User: The target is a lysine-2,3-aminomutase C-terminal domain-containing protein from Spirochaetia: MLKKHKSAPIYLFTQFNHPREITKESTAAIACFVDAGIPAMNQTVLLKGINDSVDTLVQLMQQLVSIRVKPYYLFQGDLVGGTSHFRVPLERGLELEQALRQQLSGLAMPVYAVDLPEGGGKVPLGRTYLEGRDESGAWIFRTADGDKRTYVDP

The starting binder is a nanobody, numbered sequentially: EVQLVESGGGLVQPGGSLRLSCAASGRTFSRNGMAWFRQAPGQEREFVAGISSNGRNTLYADSVRGRFTNSRDNSKNTLYLQMNSLRAEDTAVYYCAALPAGIFTSSSPQAGYAYWGQGTLVTVSS

Backbone model:
Amino acid sequence: MLKKHKSAPIYLFTQFNHPREITKESTAAIACFVDAGIPAMNQTVLLKGINDSVDTLVQLMQQLVSIRVKPYYLFQGDLVGGTSHFRVPLERGLELEQALRQQLSGLAMPVYAVDLPEGGGKVPLGRTYLEGRDESGAWIFRTADGDKRTYVDP
Amino acid sequence: EVQLVESGGGLVQPGGSLRLSCAASGRTFSRNGMAWFRQAPGQEREFVAGISSNGRNTLYADSVRGRFTNSRDNSKNTLYLQMNSLRAEDTAVYYCAALPAGIFTSSSPQAGYAYWGQGTLVTVSS
């Protein structure tokens, strides 16, 4: 059916914020679209008291991948409006992002980001892993586990 | 299950206009991508127009682009289809459909739609 129309590229976007939102109905619908060649991607809003734990977010991201949905963004802030009491402090969000990166594969890892007001755009958030150069000019990285590694340019 | 009820169908002359409404009940309307489909006698049901859950992204079948406008008012749990420059080939039963909650963009494959209305008949005839 889809190939007969040959319109512009189509992506399916979902917003699941907790594993309990992934139902039999949504799973079946997603399968129909993915089987038809429509890629699916998910955006999550970080919500205090709902999904602001490592275990919940890991479970969510792993379930998304298992139903062939790419975790796309994890948003700091309120994408639905009027829910300021659900906001998670930015420092806590940074801790969650780091813990997720330690536990998730690259495929399952979302981009932690904030949607800045007044046209500032979506800006990635996260701790810096590139720390600078040593005395020999080699680049210094800190891994997600906190270990230092060096990288020598060609 | 989400219940969808279409209204606004009727008889109209070629070149005329008609506005369809789809009232949703029972569930949060603002979390669902939605679409209009139509089925003429003896034909397969076909996609007409889709709209994202927040109303900002729309998709149209080539046969209706430029003539039909899909919109939604989430405060009223209502989806609309404004049909202008109607043609005889637009004669069909029009169905409103919704994706499951959490799928916020809309797309043309009808098999993914979990909830359907009963339809409203649009007849374009002189």

Where does it sit?

Model: Its CDR3 pairs backbone to backbone with the target's F13 and Q15, in and just beyond a strand, and lies against the helix bearing E25, A29, C32 and F33. In CDR1, R31 forms a salt bridge with target E21. All structures and binding changes here come from prediction, not experiment. Each round is compared with the reference, the best design so far.

User: What does T105->L/A111->I do in CDR3?

Model: It is predicted to be very harmful. T105 hydrogen-bonds to target F13's backbone and A111 rests on target C32, but the variant has no reliable pose. Losing the hydroxyl or adding bulk could be responsible.

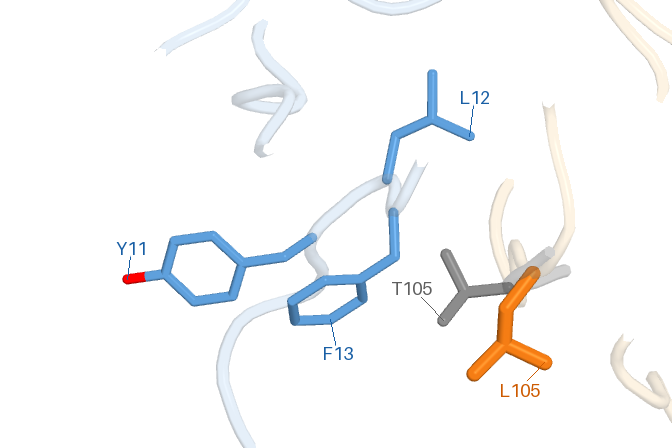
T105->L near target Y11, L12 and F13, with the old side chain gray, the new orange and the target blue. The close-ups each come from a single predicted structure, whose polar contacts are dashed; the text follows the consensus of the predictions, so the two can differ.

User: And S107->A/G112->N?

Model: This pair is computed to be strongly unfavorable. S107 lies against target F33, which G112 only grazes. With no dependable pose afterward, the cause is unclear.

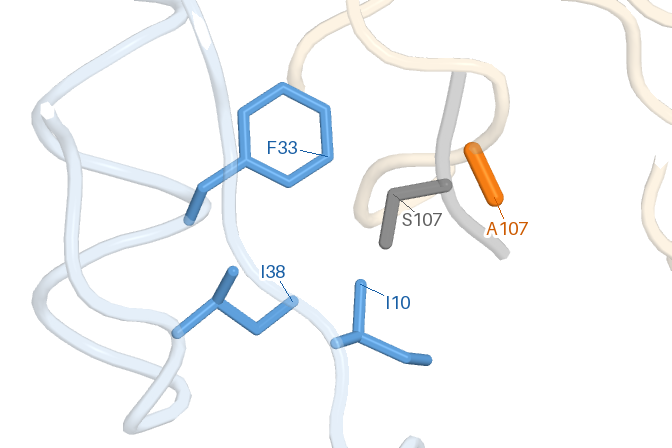
S107->A, overlaid on the earlier pose, near target F33 and I38.

User: What about P100->H/G112->Y?

Model: It is expected to reduce affinity sharply. P100 fits against target E25, S26 and A29. The variant cannot be placed reliably; two large rings may crowd the helix.

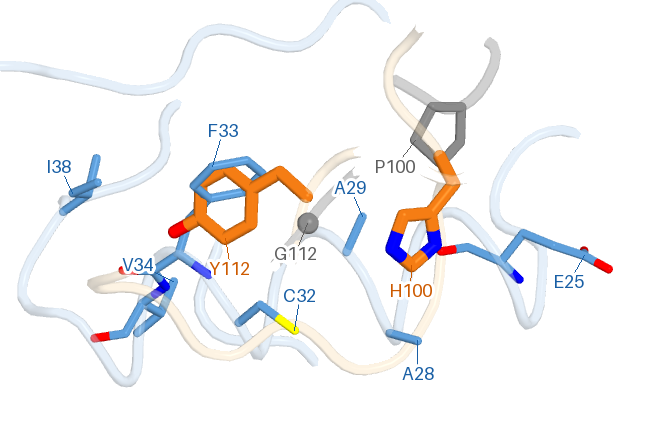
P100->H/G112->Y, overlaid on the earlier pose, near target E25, A29 and F33.

User: How does P109->V fare?

Model: It is predicted to be helpful and becomes the reference. Proline touches target F33 and I38, while valine keeps only F33, so contacts don't explain the gain. Removing proline's backbone constraint might let CDR3 settle better.

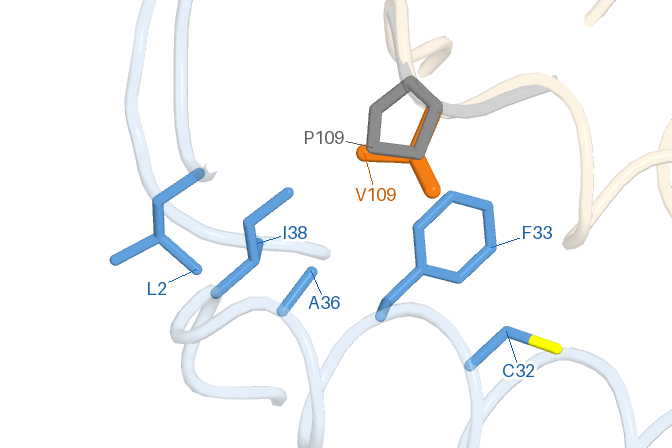
P109->V near target F33, A36 and I38.

User: And F104->L/G112->I?

Model: The pair is predicted to be harmless but no better, so the reference stays. L104 preserves phenylalanine's contacts with target F13, T14 and Q15, and I112 packs against A29, C32 and F33. However, binder L99 and I103 lose packing, perhaps offsetting that gain.

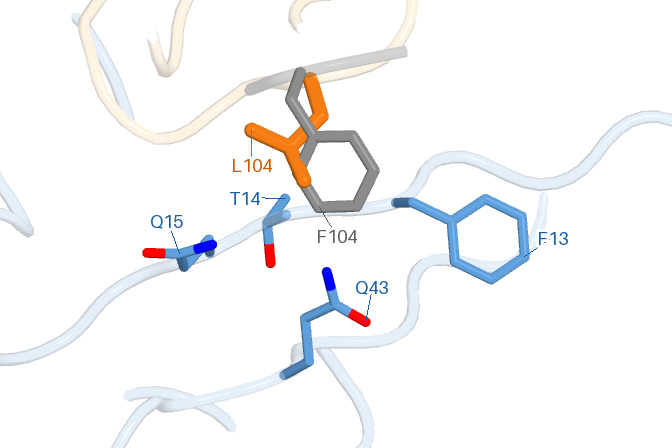
F104->L near target F13, T14 and Q15.

User: What happens with I103->L/T105->V?

Model: The result is computed to be unfavorable. L103 reaches further hydrophobic target residues, F16, I30 and F33, but V105 loses threonine's hydrogen bonds to F13. Valine has a similar shape without the hydroxyl, hinting that those bonds outweigh extra packing.

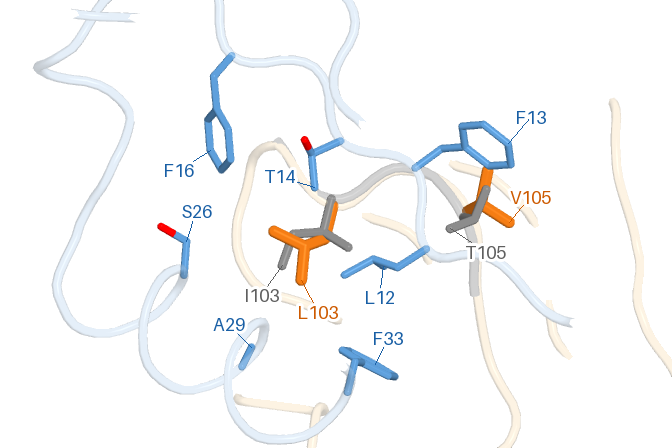
I103->L/T105->V near target L12, F13, F16 and F33.

User: How about V109->P/A111->R?

Model: Together they are expected to reduce affinity. Proline regains target I38, R111 still touches C32, and binder Y115 adds a hydrogen bond to E25. These contacts don't explain the decline, though undoing the helpful valine substitution plausibly contributes.

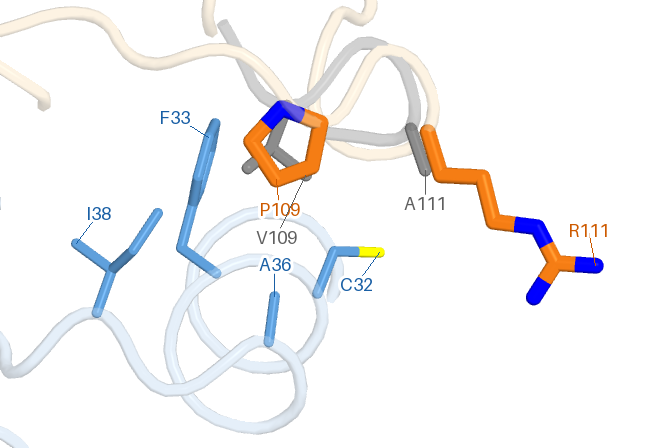
V109->P/A111->R near target C32, F33 and I38.

User: And I103->V/T105->R?

Model: The prediction is that this is very harmful, leaving no trustworthy pose. Valine shortens a side chain that packs against target L12, T14 and S26, while arginine puts a long, charged group beside F13. Either could disturb the strand pairing.

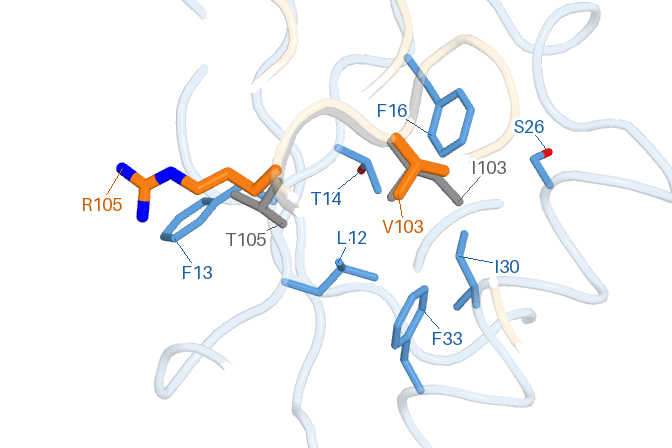
I103->V/T105->R near target L12, F13 and T14.

User: What does R31->H/T105->L do?

Model: It is computed to be strongly unfavorable. H31 merely brushes target Q15, losing arginine's hydrogen bond there and its salt bridge with E21. L105 still touches F13 but no longer hydrogen-bonds to it. Both polar losses may matter.

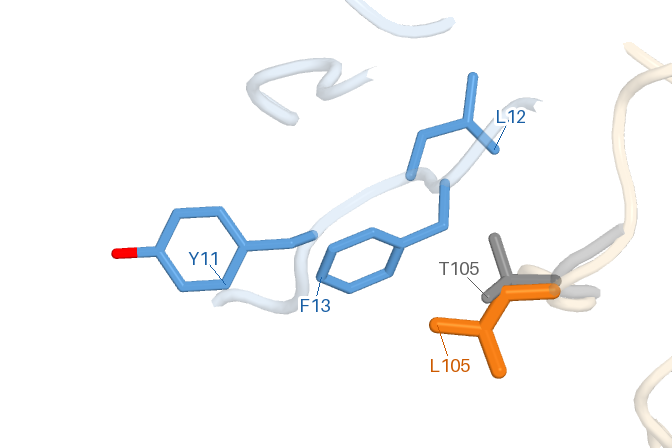
T105->L near target Y11, L12 and F13.

User: What about G102->D/S107->Y?

Model: A large reduction in affinity is expected. G102 pairs with target Q15's backbone and S107 lies on F33. No reliable pose remains, possibly because larger residues crowd these close approaches.

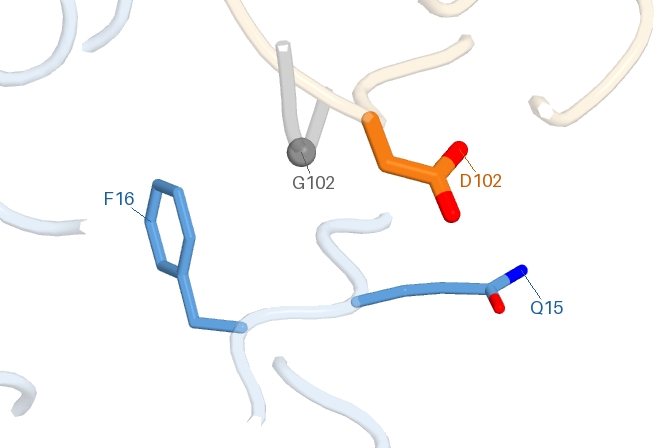
G102->D near target Q15 and F16.

User: And S106->V?

Model: It is predicted to be harmful. Neither residue steadily touches the target, but binder I103 loses target T14 while binder T105 gains L12. The effect is probably indirect, through the loop's shape.

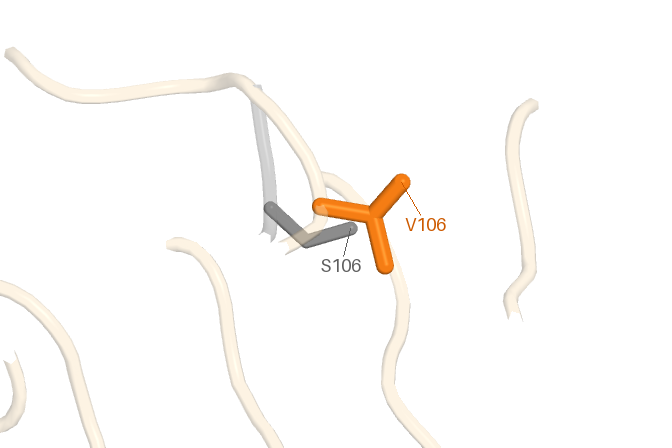
S106->V, with no target residue close enough to show.

User: How does L59->W/F104->L, spanning CDR2 and CDR3, turn out?

Model: It is computed to be favorable and becomes the reference. L59 makes no steady contact, whereas tryptophan's broad ring reaches target A8 and P9. L104 keeps its backbone bond to F13, though not its packing there. The added loop contact may explain the gain, but neither substitution appears alone.

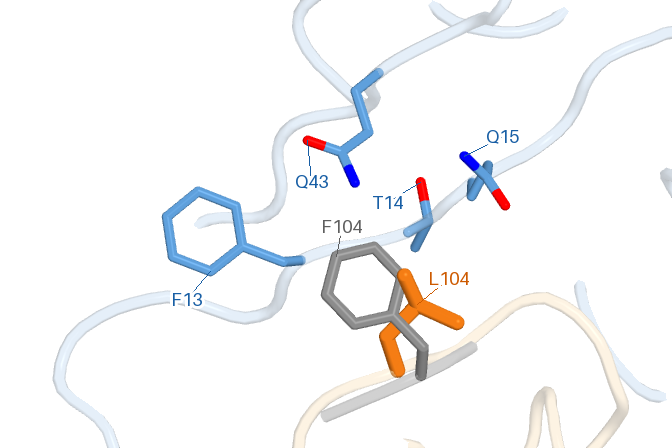
F104->L near target F13, T14 and Q15.

User: And N32->R/L104->I, in CDR1 and CDR3?

Model: This is expected to enhance affinity, and both substitutions carry forward. I104 restores packing against target F13, and its beta-branched side chain may suit strand pairing. Binder position 32 has no steady contact before or after. Binder Y115 gains packing on target E25, while R31 loses its bond to Q15. The credit cannot be divided.

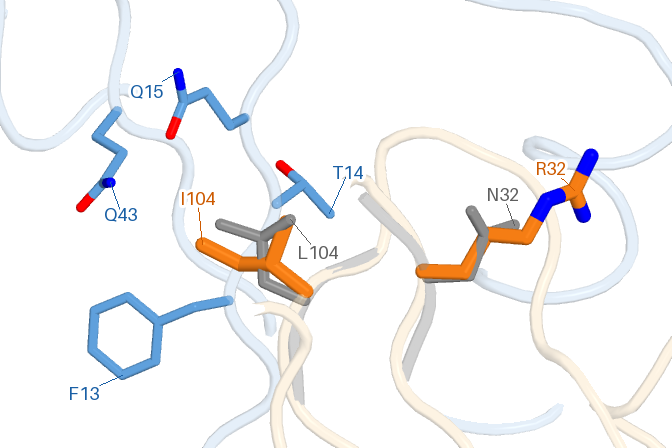
L104->I/N32->R, with target F13, T14 and Q15.

User: What about W59->Y/S107->D?

Model: The pair is computed to be neutral, so the reference stands. The smaller Y59 keeps target A8 but loses P9, while D107 touches I38 as well as F33. The changes may cancel out.

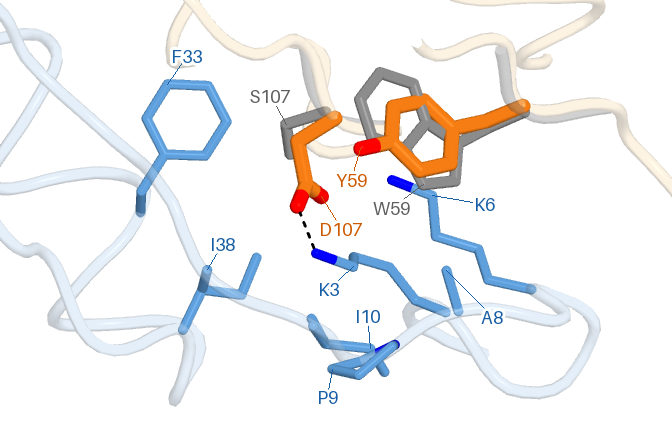
W59->Y/S107->D near target A8, P9, F33 and I38.

User: And V109->Y/G112->R?

Model: It is predicted to be very harmful. In the reference, V109 sits against target F33 and A36, with G112 skimming the same helix. The variant lacks a credible pose, perhaps because these side chains are too long.

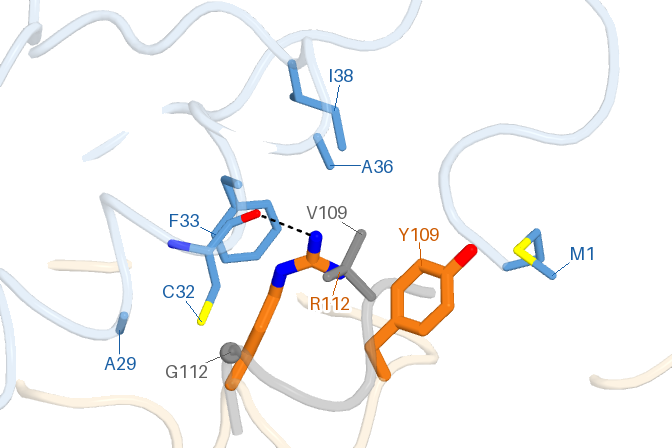
V109->Y/G112->R near target C32, F33 and A36.

User: What does G102->I do?

Model: This substitution alone is expected to reduce affinity greatly, and no reliable pose survives. Glycine's backbone bond to target Q15 may need a closeness or conformation that a side chain prevents, which also fits the aspartate result.

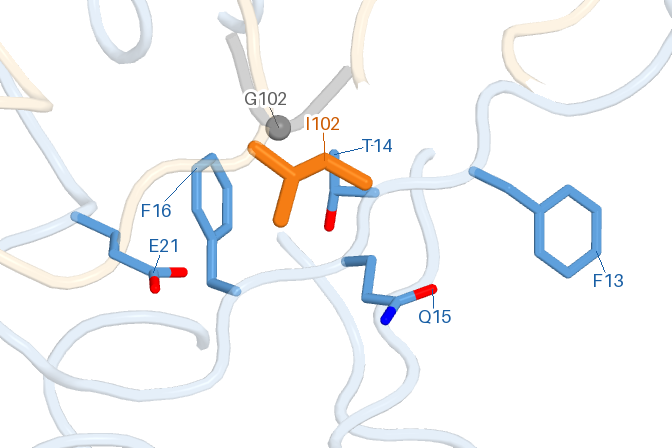
G102->I, overlaid on the earlier pose, near target Q15, F16 and E21.

User: And A101->N/I104->R?

Model: They are computed to be strongly unfavorable. A101 lightly touches target F16 and S26, while I104 packs along F13, T14 and Q15. Without a dependable pose the cause is uncertain, but arginine's charge may suit that packing poorly.

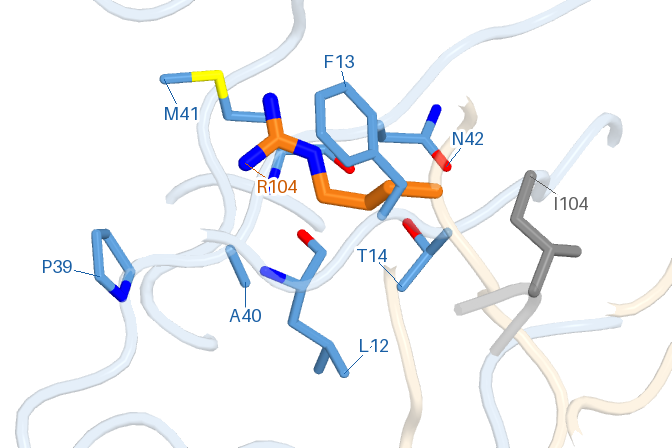
I104->R, overlaid on the earlier pose, near target L12, F13 and T14.

User: Which design is best overall?

Model: The one carrying N32->R/L59->W/F104->I/P109->V, which is predicted to bind far better than the start: EVQLVESGGGLVQPGGSLRLSCAASGRTFSRRGMAWFRQAPGQEREFVAGISSNGRNTWYADSVRGRFTNSRDNSKNTLYLQMNSLRAEDTAVYYCAALPAGIITSSSVQAGYAYWGQGTLVTVSS

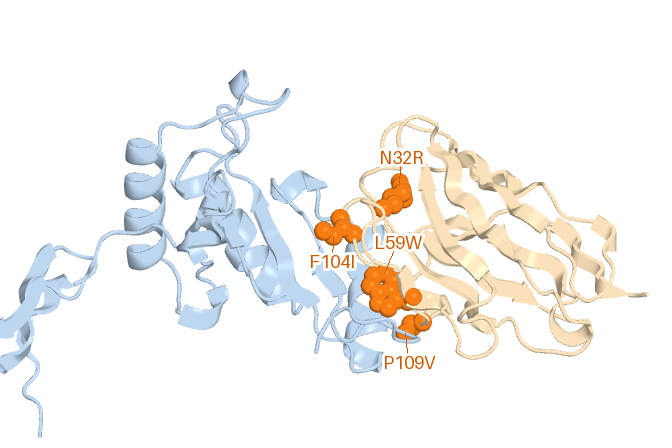
The final complex, with the target pale blue, the binder pale orange and side chains that differ from the start as orange spheres.

User: What does this target want from a binder?

Model: The predictions favor a CDR3 paired with the target's F13 to Q15 backbone, with glycine at binder position 102, hydrophobic residues at 103 and 104, and hydrogen-bonding threonine at 105. Against the target helix, they favor compact residues such as P100, V109 and A111, with L99 and S107 also covering target F33 and Y115 bonding to target E25.

Outside CDR3, they favor R31 opposite target E21 and an aromatic at 59 against the target's A8 and P9 loop, where binder framework residues Y60 and R65 also meet target K6.

They argue most directly against isoleucine at 102 and valine at 106. Replacing T105, adding bulk at 100 or 111, or putting arginine at 104 or 112 also looks risky, though that evidence comes only from paired substitutions.